A surface that mixes acids and bases with proline and tryptophan rings poses an awkward problem: a binder has to cover the nonpolar patches while finding tolerable neighbours for its own charges. The site studied here, on the phosphohistidine phosphatase SixA from Myxococcia, was such a surface, built mostly from loops. All structures and binding effects below were predicted by computation, and none was measured.

Target sequence: MDLFLIRHAIAEERRAGLPDADRQLTDTGRQRFEQMVEGLERGDIRFDRVYTSPWARAVQTAELLAPVNDGKLIATEGLAHSPAPAFFASLEGQTIACVGHEPWMSDTLALLTTGEPDGTWVRFKKGAIAWLRGEPAPASMHLRALWIWKGHQRMQFA

Starting nanobody: QVQLQESGGGLVQPGGSLRLSCTASESLSKLSSVGWYRQISGKERELVARIETEGRYTDYSDSVKGRFTITRDNTKNTVYLQMNSLKRGDTAVYYCNADQYSDGRGYQIWGQGTQVTVSS

Backbone model:
């Protein structure tokens, strides 16, 4: 399977009176992530499933994947917090995007690639995309790329 | 309904230290993050520090970076704010605040506030 781990794009700052789950993407966050999606589109990446944390900034990021999503967009609380290892094995699809949050994104990347859930050696910037390939189990996937917005024009898919 | 109880406020000399505690009435796992806002007399509440209830992310205002440390103890449902090198400008009412996501909606939960006074 091909698994794309995506950290939500740039969101508004925290403030009193604004629940965290309701923080929305900024205009800059939307524009930059749209450029990342254009990179996916140039690489002929088509998702047959997009899963997202149900929080507003993650849903909004997942909605921006529409030009490259041929399947359903599904919000799940399983991506609001650190997913159980079996979560990814339960997902439907062969080319899947999962939109979520740090720090669990880095820990999940570490778990799937090395078997250790300590991702302190890697960091997702907001809107970053990691491409994994293999079986959705600990130490059973290979990291093929990790893209940030500054590299969006150079996204390559062999 | 989660409730927050603060403690640890008081009077301290400049350069001194205080530790604030915020205990939740239920497991921290029911909350997405817990943190502290403060209200300096005559000003709006401002973020001081915040910690996610899972993972490693903390957030600090620029005015407290390097002096304040936020930590959590999930077994005690408590978040701590260690305040070192206190300055007169840190005098404020400090409020514990939590974010909760339940039934498809986000909520903020506030404590009652605790006074911190930095004076010689």
């Amino acid at each position: 399977m091909d698994l794309f781990l995506i950290r939500h794009a740039i969101a508004e700052e925290r403030r009193a009176g604004l629940p965290d789950a309701d923080r929305q993407l900024t205009d800059t966050g939307r524009q930059r992530f749209e450029q990342m999606v254009e990179g996916l589109e140039r690489g002929d990446i088509r998702f047959d499933r997009v899963y997202t944390s149900p929080w507003a900034r993650a849903v909004q990021t997942a909605e921006l994947l529409a030009p490259v999503n041929d399947g359903k967009l599904i919000a799940t609380e399983g991506l609001a917090h650190s997913p159980a290892p079996a979560f990814f094995a339960s997902l439907e699809g062969q080319t899947i995007a999962c939109v979520g949050h740090e720090p669990w994104m880095s820990d999940t990347l570490a778990l799937l690639t090395t078997g250790e859930p300590d991702g302190t050696w890697v960091r997702f910037k907001k809107g970053a995309i990691a491409w994994l390939r293999g079986e959705p189990a600990p130490a059973s996937m290979h990291l093929r790329a990790l893209w940030i917005w500054k590299g969006h024009q150079r996204m390559q898919f062999a | 309904q989660v409730q927050l109880q603060e403690s640890g406020g008081g009077l301290v000399q400049p350069g001194g230290s205080l530790r604030l505690s915020c205990t939740a009435s239920e497991s921290l796992s029911k909350l997405s993050s817990v943190g502290w806002y403060r209200q300096i007399s005559g000003k709006e509440r401002e973020l001081v520090a915040r910690i996610e209830t899972e993972g490693r992310y903390t957030d600090y205002s620029d005015s407290v970076k390097g002096r304040f440390t936020i930590t959590r103890d999930n077994t005690k449902n408590t978040v701590y704010l260690q305040m070192n090198s206190l300055k007169r400008g840190d005098t404020a009412v400090y409020y514990c605040n939590a974010d909760q996501y339940s039934d498809g909606r986000g909520y903020q939960i506030w404590g009652q506030g605790t006074q911190v006074t930095v004076s010689s």

Residues were numbered sequentially along each chain, without an antibody numbering scheme. All mutations were in the binder.

The first variant, G55V/D59W/G106A, was predicted to have far lower affinity than the start. In CDR2, G55 had grazed target P103 and D59 target R14, while G106 in CDR3 had brushed target P19, A21 and D22. No reliable pose emerged. All three replacements added bulk, so crowding was plausible, as was the loss of glycine's backbone freedom.

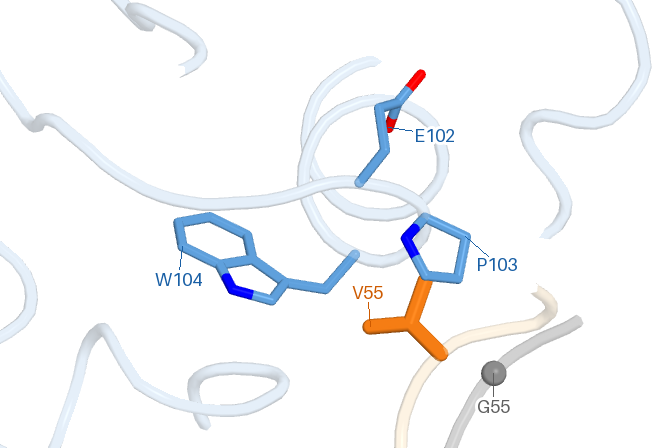
G55V overlaid on the earlier pose near target E102, P103 and W104, with the old side chain gray, the new one orange and target residues blue. These views use one predicted model apiece and draw its polar contacts as dashes; only those that persist from model to model count as bonds in the text.

The binder bearing S33I, Y57E and Y101G was expected to stick far worse than the start, and could not be placed with confidence. The mutations removed the hydroxyls of S33 and Y57, residues that had hydrogen-bonded to target R14 and E102, respectively. They also deleted the CDR3 ring that had rested against target A21, P54, W55 and E77.

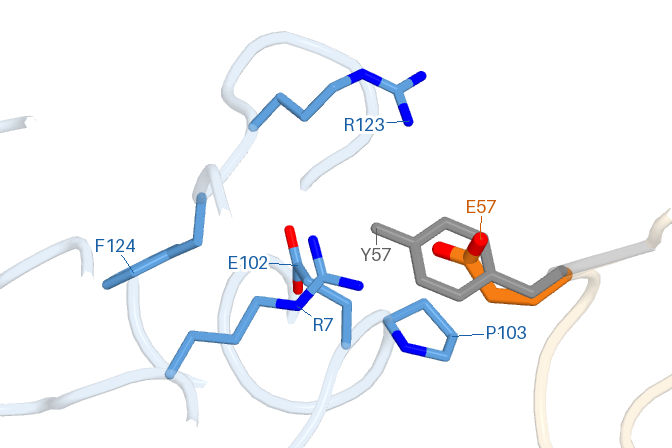
Y57E overlaid on the earlier pose near target E102, P103 and R123.

D99N with Y101I versus the start: far weaker in the prediction, with no dependable pose. D99 in CDR3 had formed a salt bridge with target R14 and a hydrogen bond to the backbone of target D20. Asparagine gave up the charge and isoleucine the aromatic face, and either loss could have mattered.

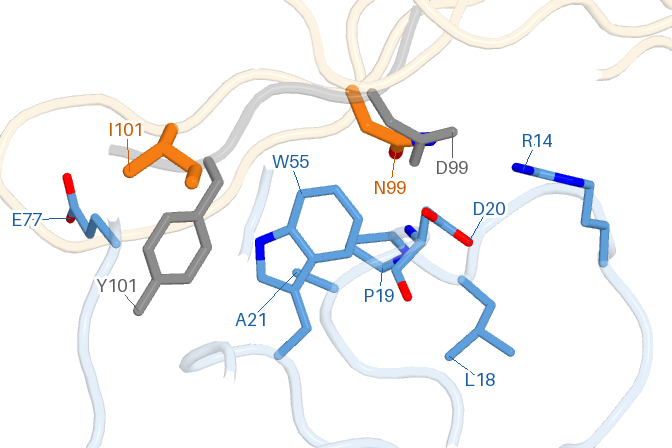
Y101I and D99N overlaid on the earlier pose near target R14, D20, W55 and E77.

The next step looked at S32D with E54K. Predicted call: enhanced binding. In CDR1, D32 kept serine's contact with target W55 and added packing and a hydrogen bond to target H81, plausibly because a carboxylate is a good acceptor. Where E54 had skimmed target P103, K54 also leaned on H81. Binder S33 lost its bond to target R14, and Y57 its packing on target E102, but both mutations were carried forward as the best design so far.

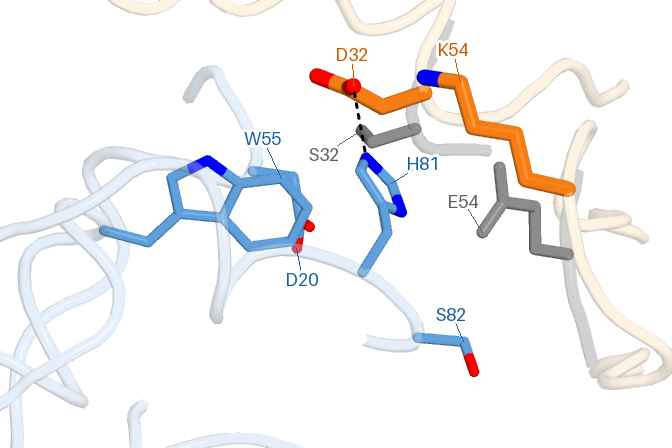
S32D and E54K with target D20, W55, H81 and S82.

Carrying R50S and D99F, the binder greatly underperformed that new design in predicted binding, and its pose was uncertain. R50 in CDR2 had lain against target R14 despite their like charges. Any relief from removing that repulsion may have been outweighed by lost packing, or by a bulky ring where D99 had met the backbone of target D20.

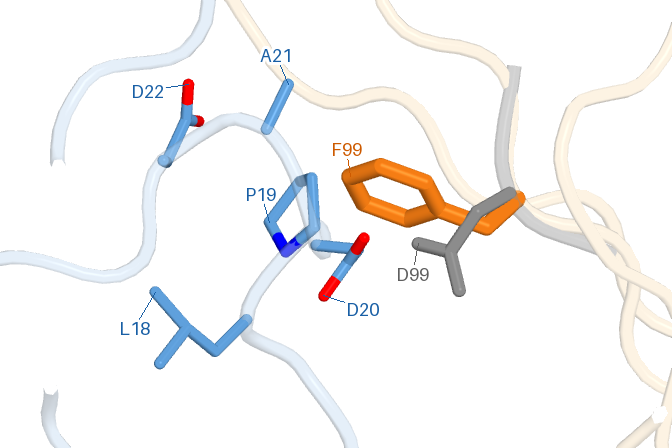
D99F overlaid on the earlier pose near target P19, D20 and A21.

Variant R56N/Q108N was computed to lower affinity sharply, leaving no trustworthy pose. R56 in CDR2 had made a salt bridge with target D107, and Q108 in CDR3 had hydrogen-bonded to the backbone of target G17 and L18. Asparagine lacked the charge for the first job and perhaps the reach for the second.

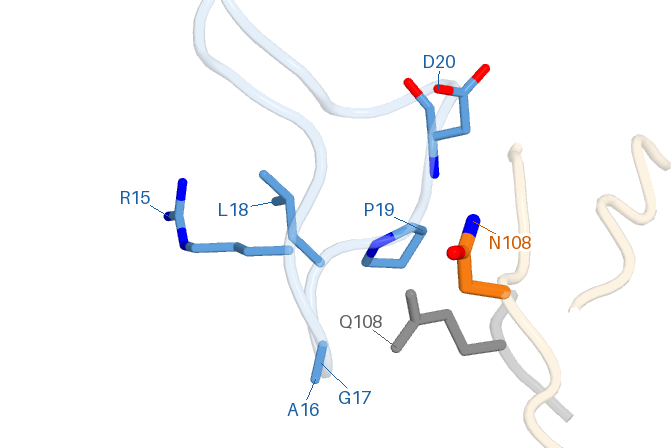
Q108N beside the target stretch from R15 to D20.

With K54R and Y107F, the binder was predicted to stick about as well as the best design so far. Arginine lay against target H81 as lysine had, and either ring at CDR3 position 107 only grazed target P19. Framework L47 gained contact with target R14 to no evident benefit, and neither mutation was kept.

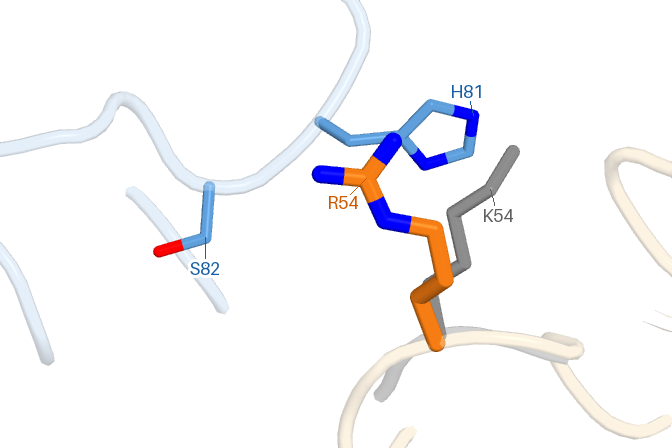
K54R with target H81 and S82.

D32N with G106A versus the best design so far: far weaker, as modelled. N32 still touched target W55 but lost both the packing and the hydrogen bond to target H81, while A106 settled against target P19 and A21. The lost bond was one candidate cause, although G106A had also been part of the unfavorable first step.

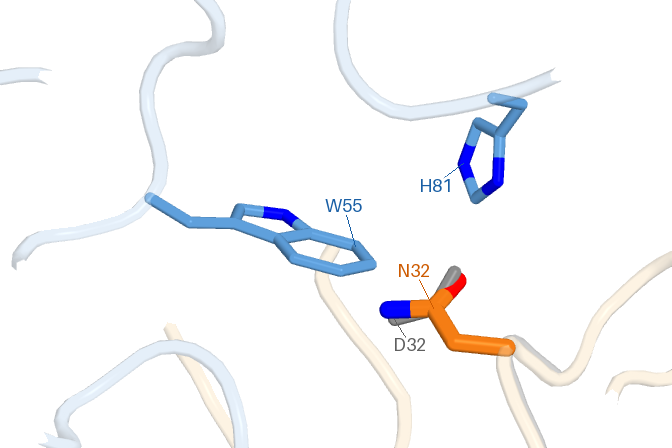
D32N with target W55 and H81.

Next came R56S with Q108M, and the predicted call was reduced binding. S56 made no lasting contact, forfeiting the salt bridge to target D107. M108 rested on target A16, L18 and P19 without glutamine's backbone hydrogen bonds. Nonpolar contact apparently did not make up for the polar interactions lost.

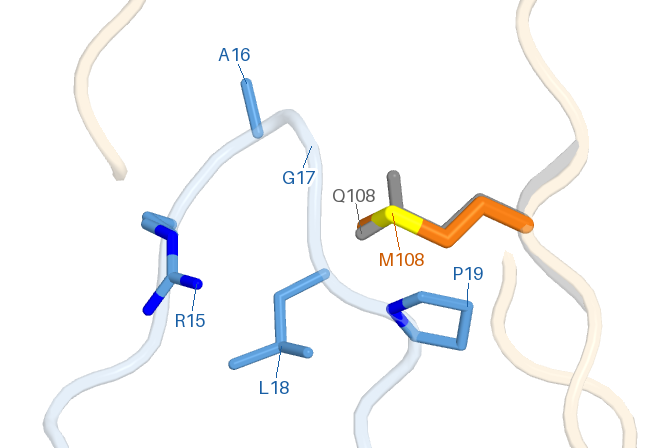
Q108M beside the target loop from R15 to P19.

The design carrying S33Y, R50S and Y57F fell far short of the best design so far in computed binding. In CDR1, Y33 reached target R14 and D20, hydrogen-bonding to the arginine, where serine had held no steady contact. S50 largely withdrew from R14, and F57 covered target E102 as well as P103. These contacts did not readily explain the drop.

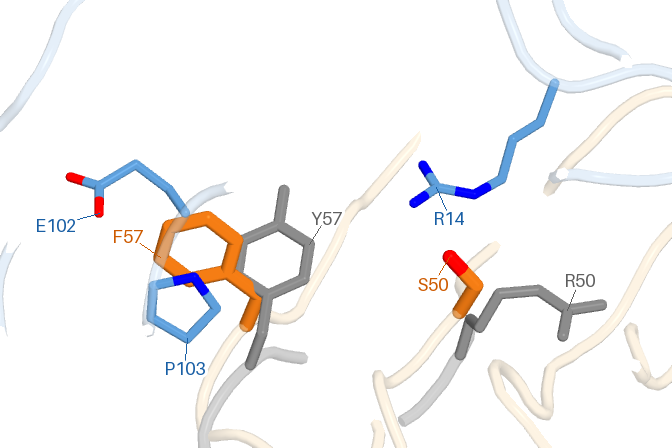
Y57F and R50S with target R14, E102 and P103.

Variant Y101L/Y107M was predicted to be strongly affinity-lowering and gave no reliable pose. Y107 had scarcely met target P19, whereas Y101 had spanned target A21, P54, W55 and E77. That made the loss of Y101 the likelier cause, though it was not tested alone.

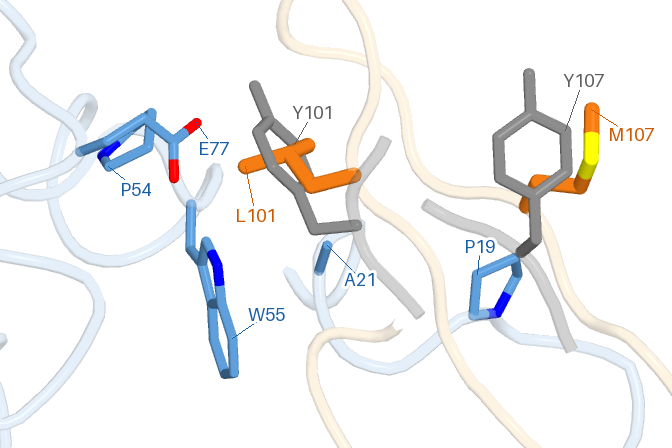
Y101L and Y107M with target P19, A21, P54, W55 and E77.

The binder bearing Y101Q and Q108F was expected to hold the target far less well than the best design so far, and its placement was unresolved. An amide now stood where a ring had packed against target W55, and a ring where an amide had bonded to the target backbone. Both exchanges looked chemically mismatched.

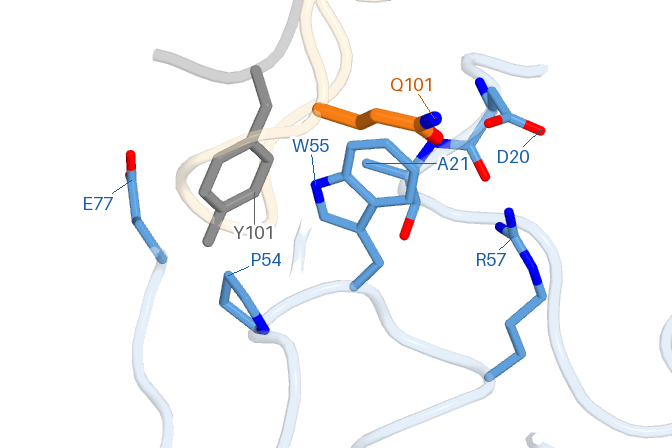
Y101Q overlaid on the earlier pose near target A21, P54, W55 and E77.

D32F with E52W versus the best design so far: far weaker by prediction, again without a credible pose. Phenylalanine could not reproduce aspartate's hydrogen bond to target H81. E52 in CDR2 had only skimmed target E102 and P103, and tryptophan may have been too large there.

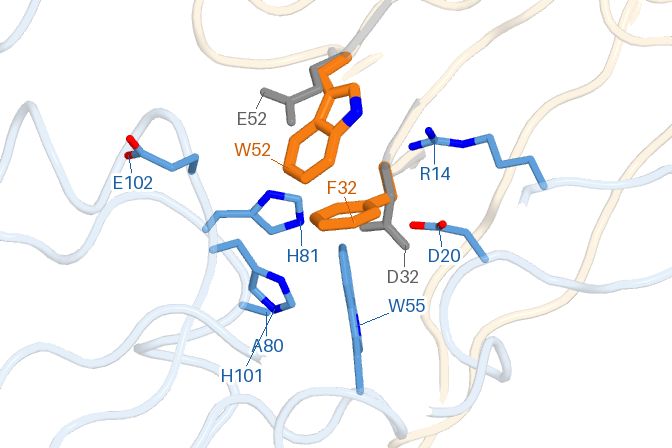
D32F and E52W overlaid on the earlier pose near target W55, H81 and E102.

The following step examined S33Y, R50S and D59E. Predicted call: enhanced binding, and all three were carried forward. Y33 again engaged target R14 and D20, and S50 removed a positive charge beside R14. Unlike the idle D59, the longer E59 formed a salt bridge with that arginine, despite approaching target E13. Binder Y57 regained its packing and hydrogen bond on target E102, and E52 met target P103, while Y101 left target P54. The earlier S33Y/R50S variant had carried Y57F instead of D59E, so the reversal pointed to the new salt bridge, the retained hydroxyl, or both.

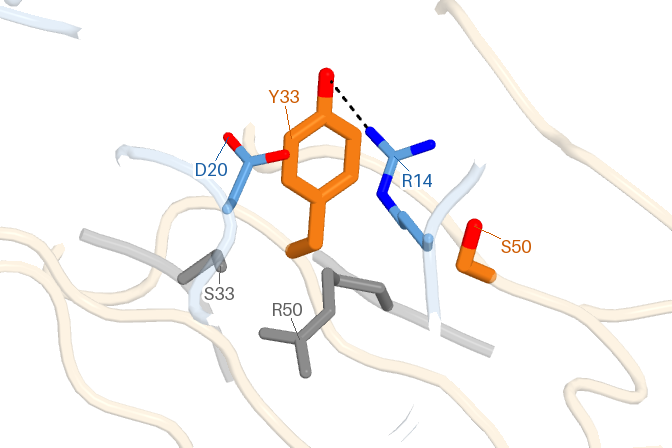
S33Y and R50S with target R14 and D20.

Carrying Y33S and T53V, the binder underperformed this new best design in modelled binding. Serine hardly reached target R14 and lost target D20, while CDR2 position 53 made no steady contact either way. Binder Y57 also let go of target E102, and E52 of target P103. Added packing on target H81 and R14 by other residues apparently did not compensate.

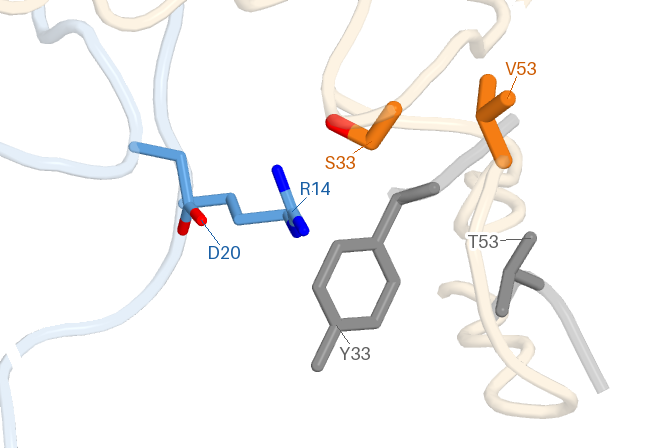
Y33S and T53V with target R14 and D20.

Variant Y33N/S50W was predicted to enhance affinity and became the best design so far. N33 traded tyrosine's contacts for a hydrogen bond to target D20, and W50 took over the packing against target R14. An indole suits an arginine's flat, cationic end, and the smaller residue at 33 may have made room for it. The gain came despite binder D99 now lying close to the like charge of target D20.

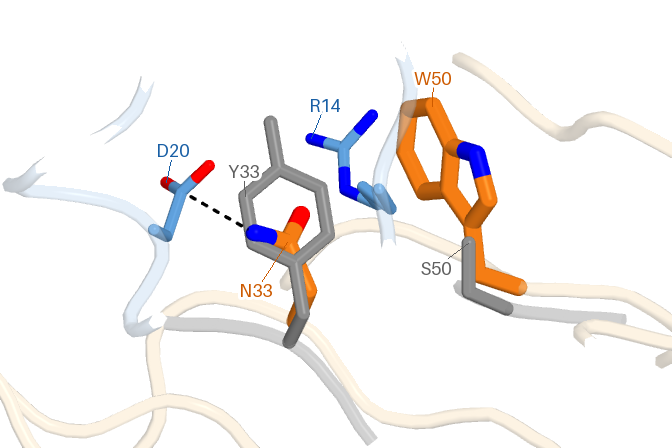
Y33N and S50W with target R14 and D20.

The binder bearing N33Y and Y107N was computed to stick far worse than that design. Y33 pressed on target R14, D20 and W55 without a hydrogen bond, and position 107 still only brushed target P19. Binder Y57 lost its hold on target E102, and K54 its contact with target P103. Tyrosine at 33 had belonged to an improved design alongside S50, so competition with W50 for space was a reasonable inference, although Y107N could not be excluded.

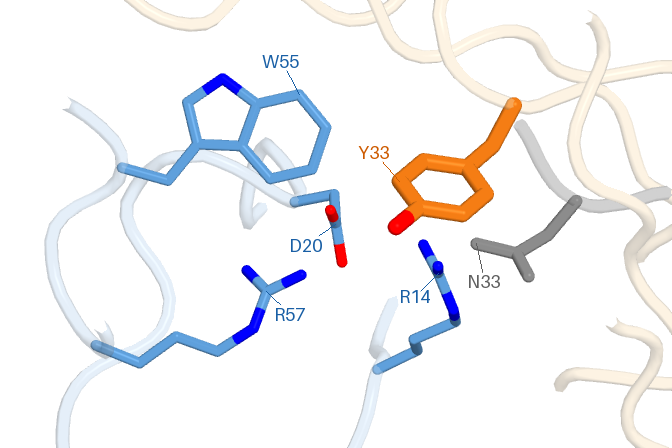
N33Y with target R14, D20, W55 and R57.

The best design overall carried S32D, S33N, R50W, E54K and D59E. It was predicted to bind far better than the start, with a confidently modelled interface.

Final sequence: QVQLQESGGGLVQPGGSLRLSCTASESLSKLDNVGWYRQISGKERELVAWIETKGRYTEYSDSVKGRFTITRDNTKNTVYLQMNSLKRGDTAVYYCNADQYSDGRGYQIWGQGTQVTVSS

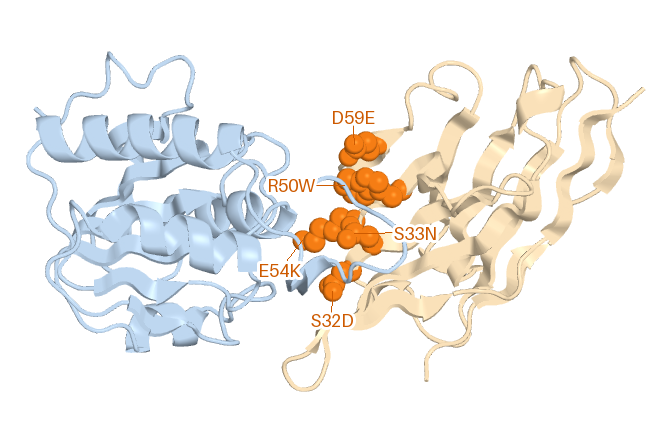
The final complex, with the target pale blue, the binder pale orange and side chains that differ from the start as orange spheres.

Since mutations always came in groups, the preferences of single positions remained inferences. The predictions favored keeping three CDR3 residues: D99 and Q108 to hydrogen-bond with the target backbone between R15 and D20, and Y101 to lay a ring against target A21, W55 and E77. Framework Y37 and W110, never varied, covered target A16. In CDR1, short polar side chains were favored, with D32 bonding to target H81 and N33 to target D20. In CDR2, the preferred design paired the positive K54 and R56 with target D107, set the hydroxyl-bearing Y57 on target E102 and P103, and placed aromatic W50 against target R14. The role of binder E59 was less clear, as its salt bridge was absent from the final model.

The predictions disfavored variants that replaced those three CDR3 residues, removed the charge at binder position 32 or 56, or enlarged the glycines at 55 and 106. Beside target R14, they favored one large aromatic side chain, at binder position 33 or 50, but not at both.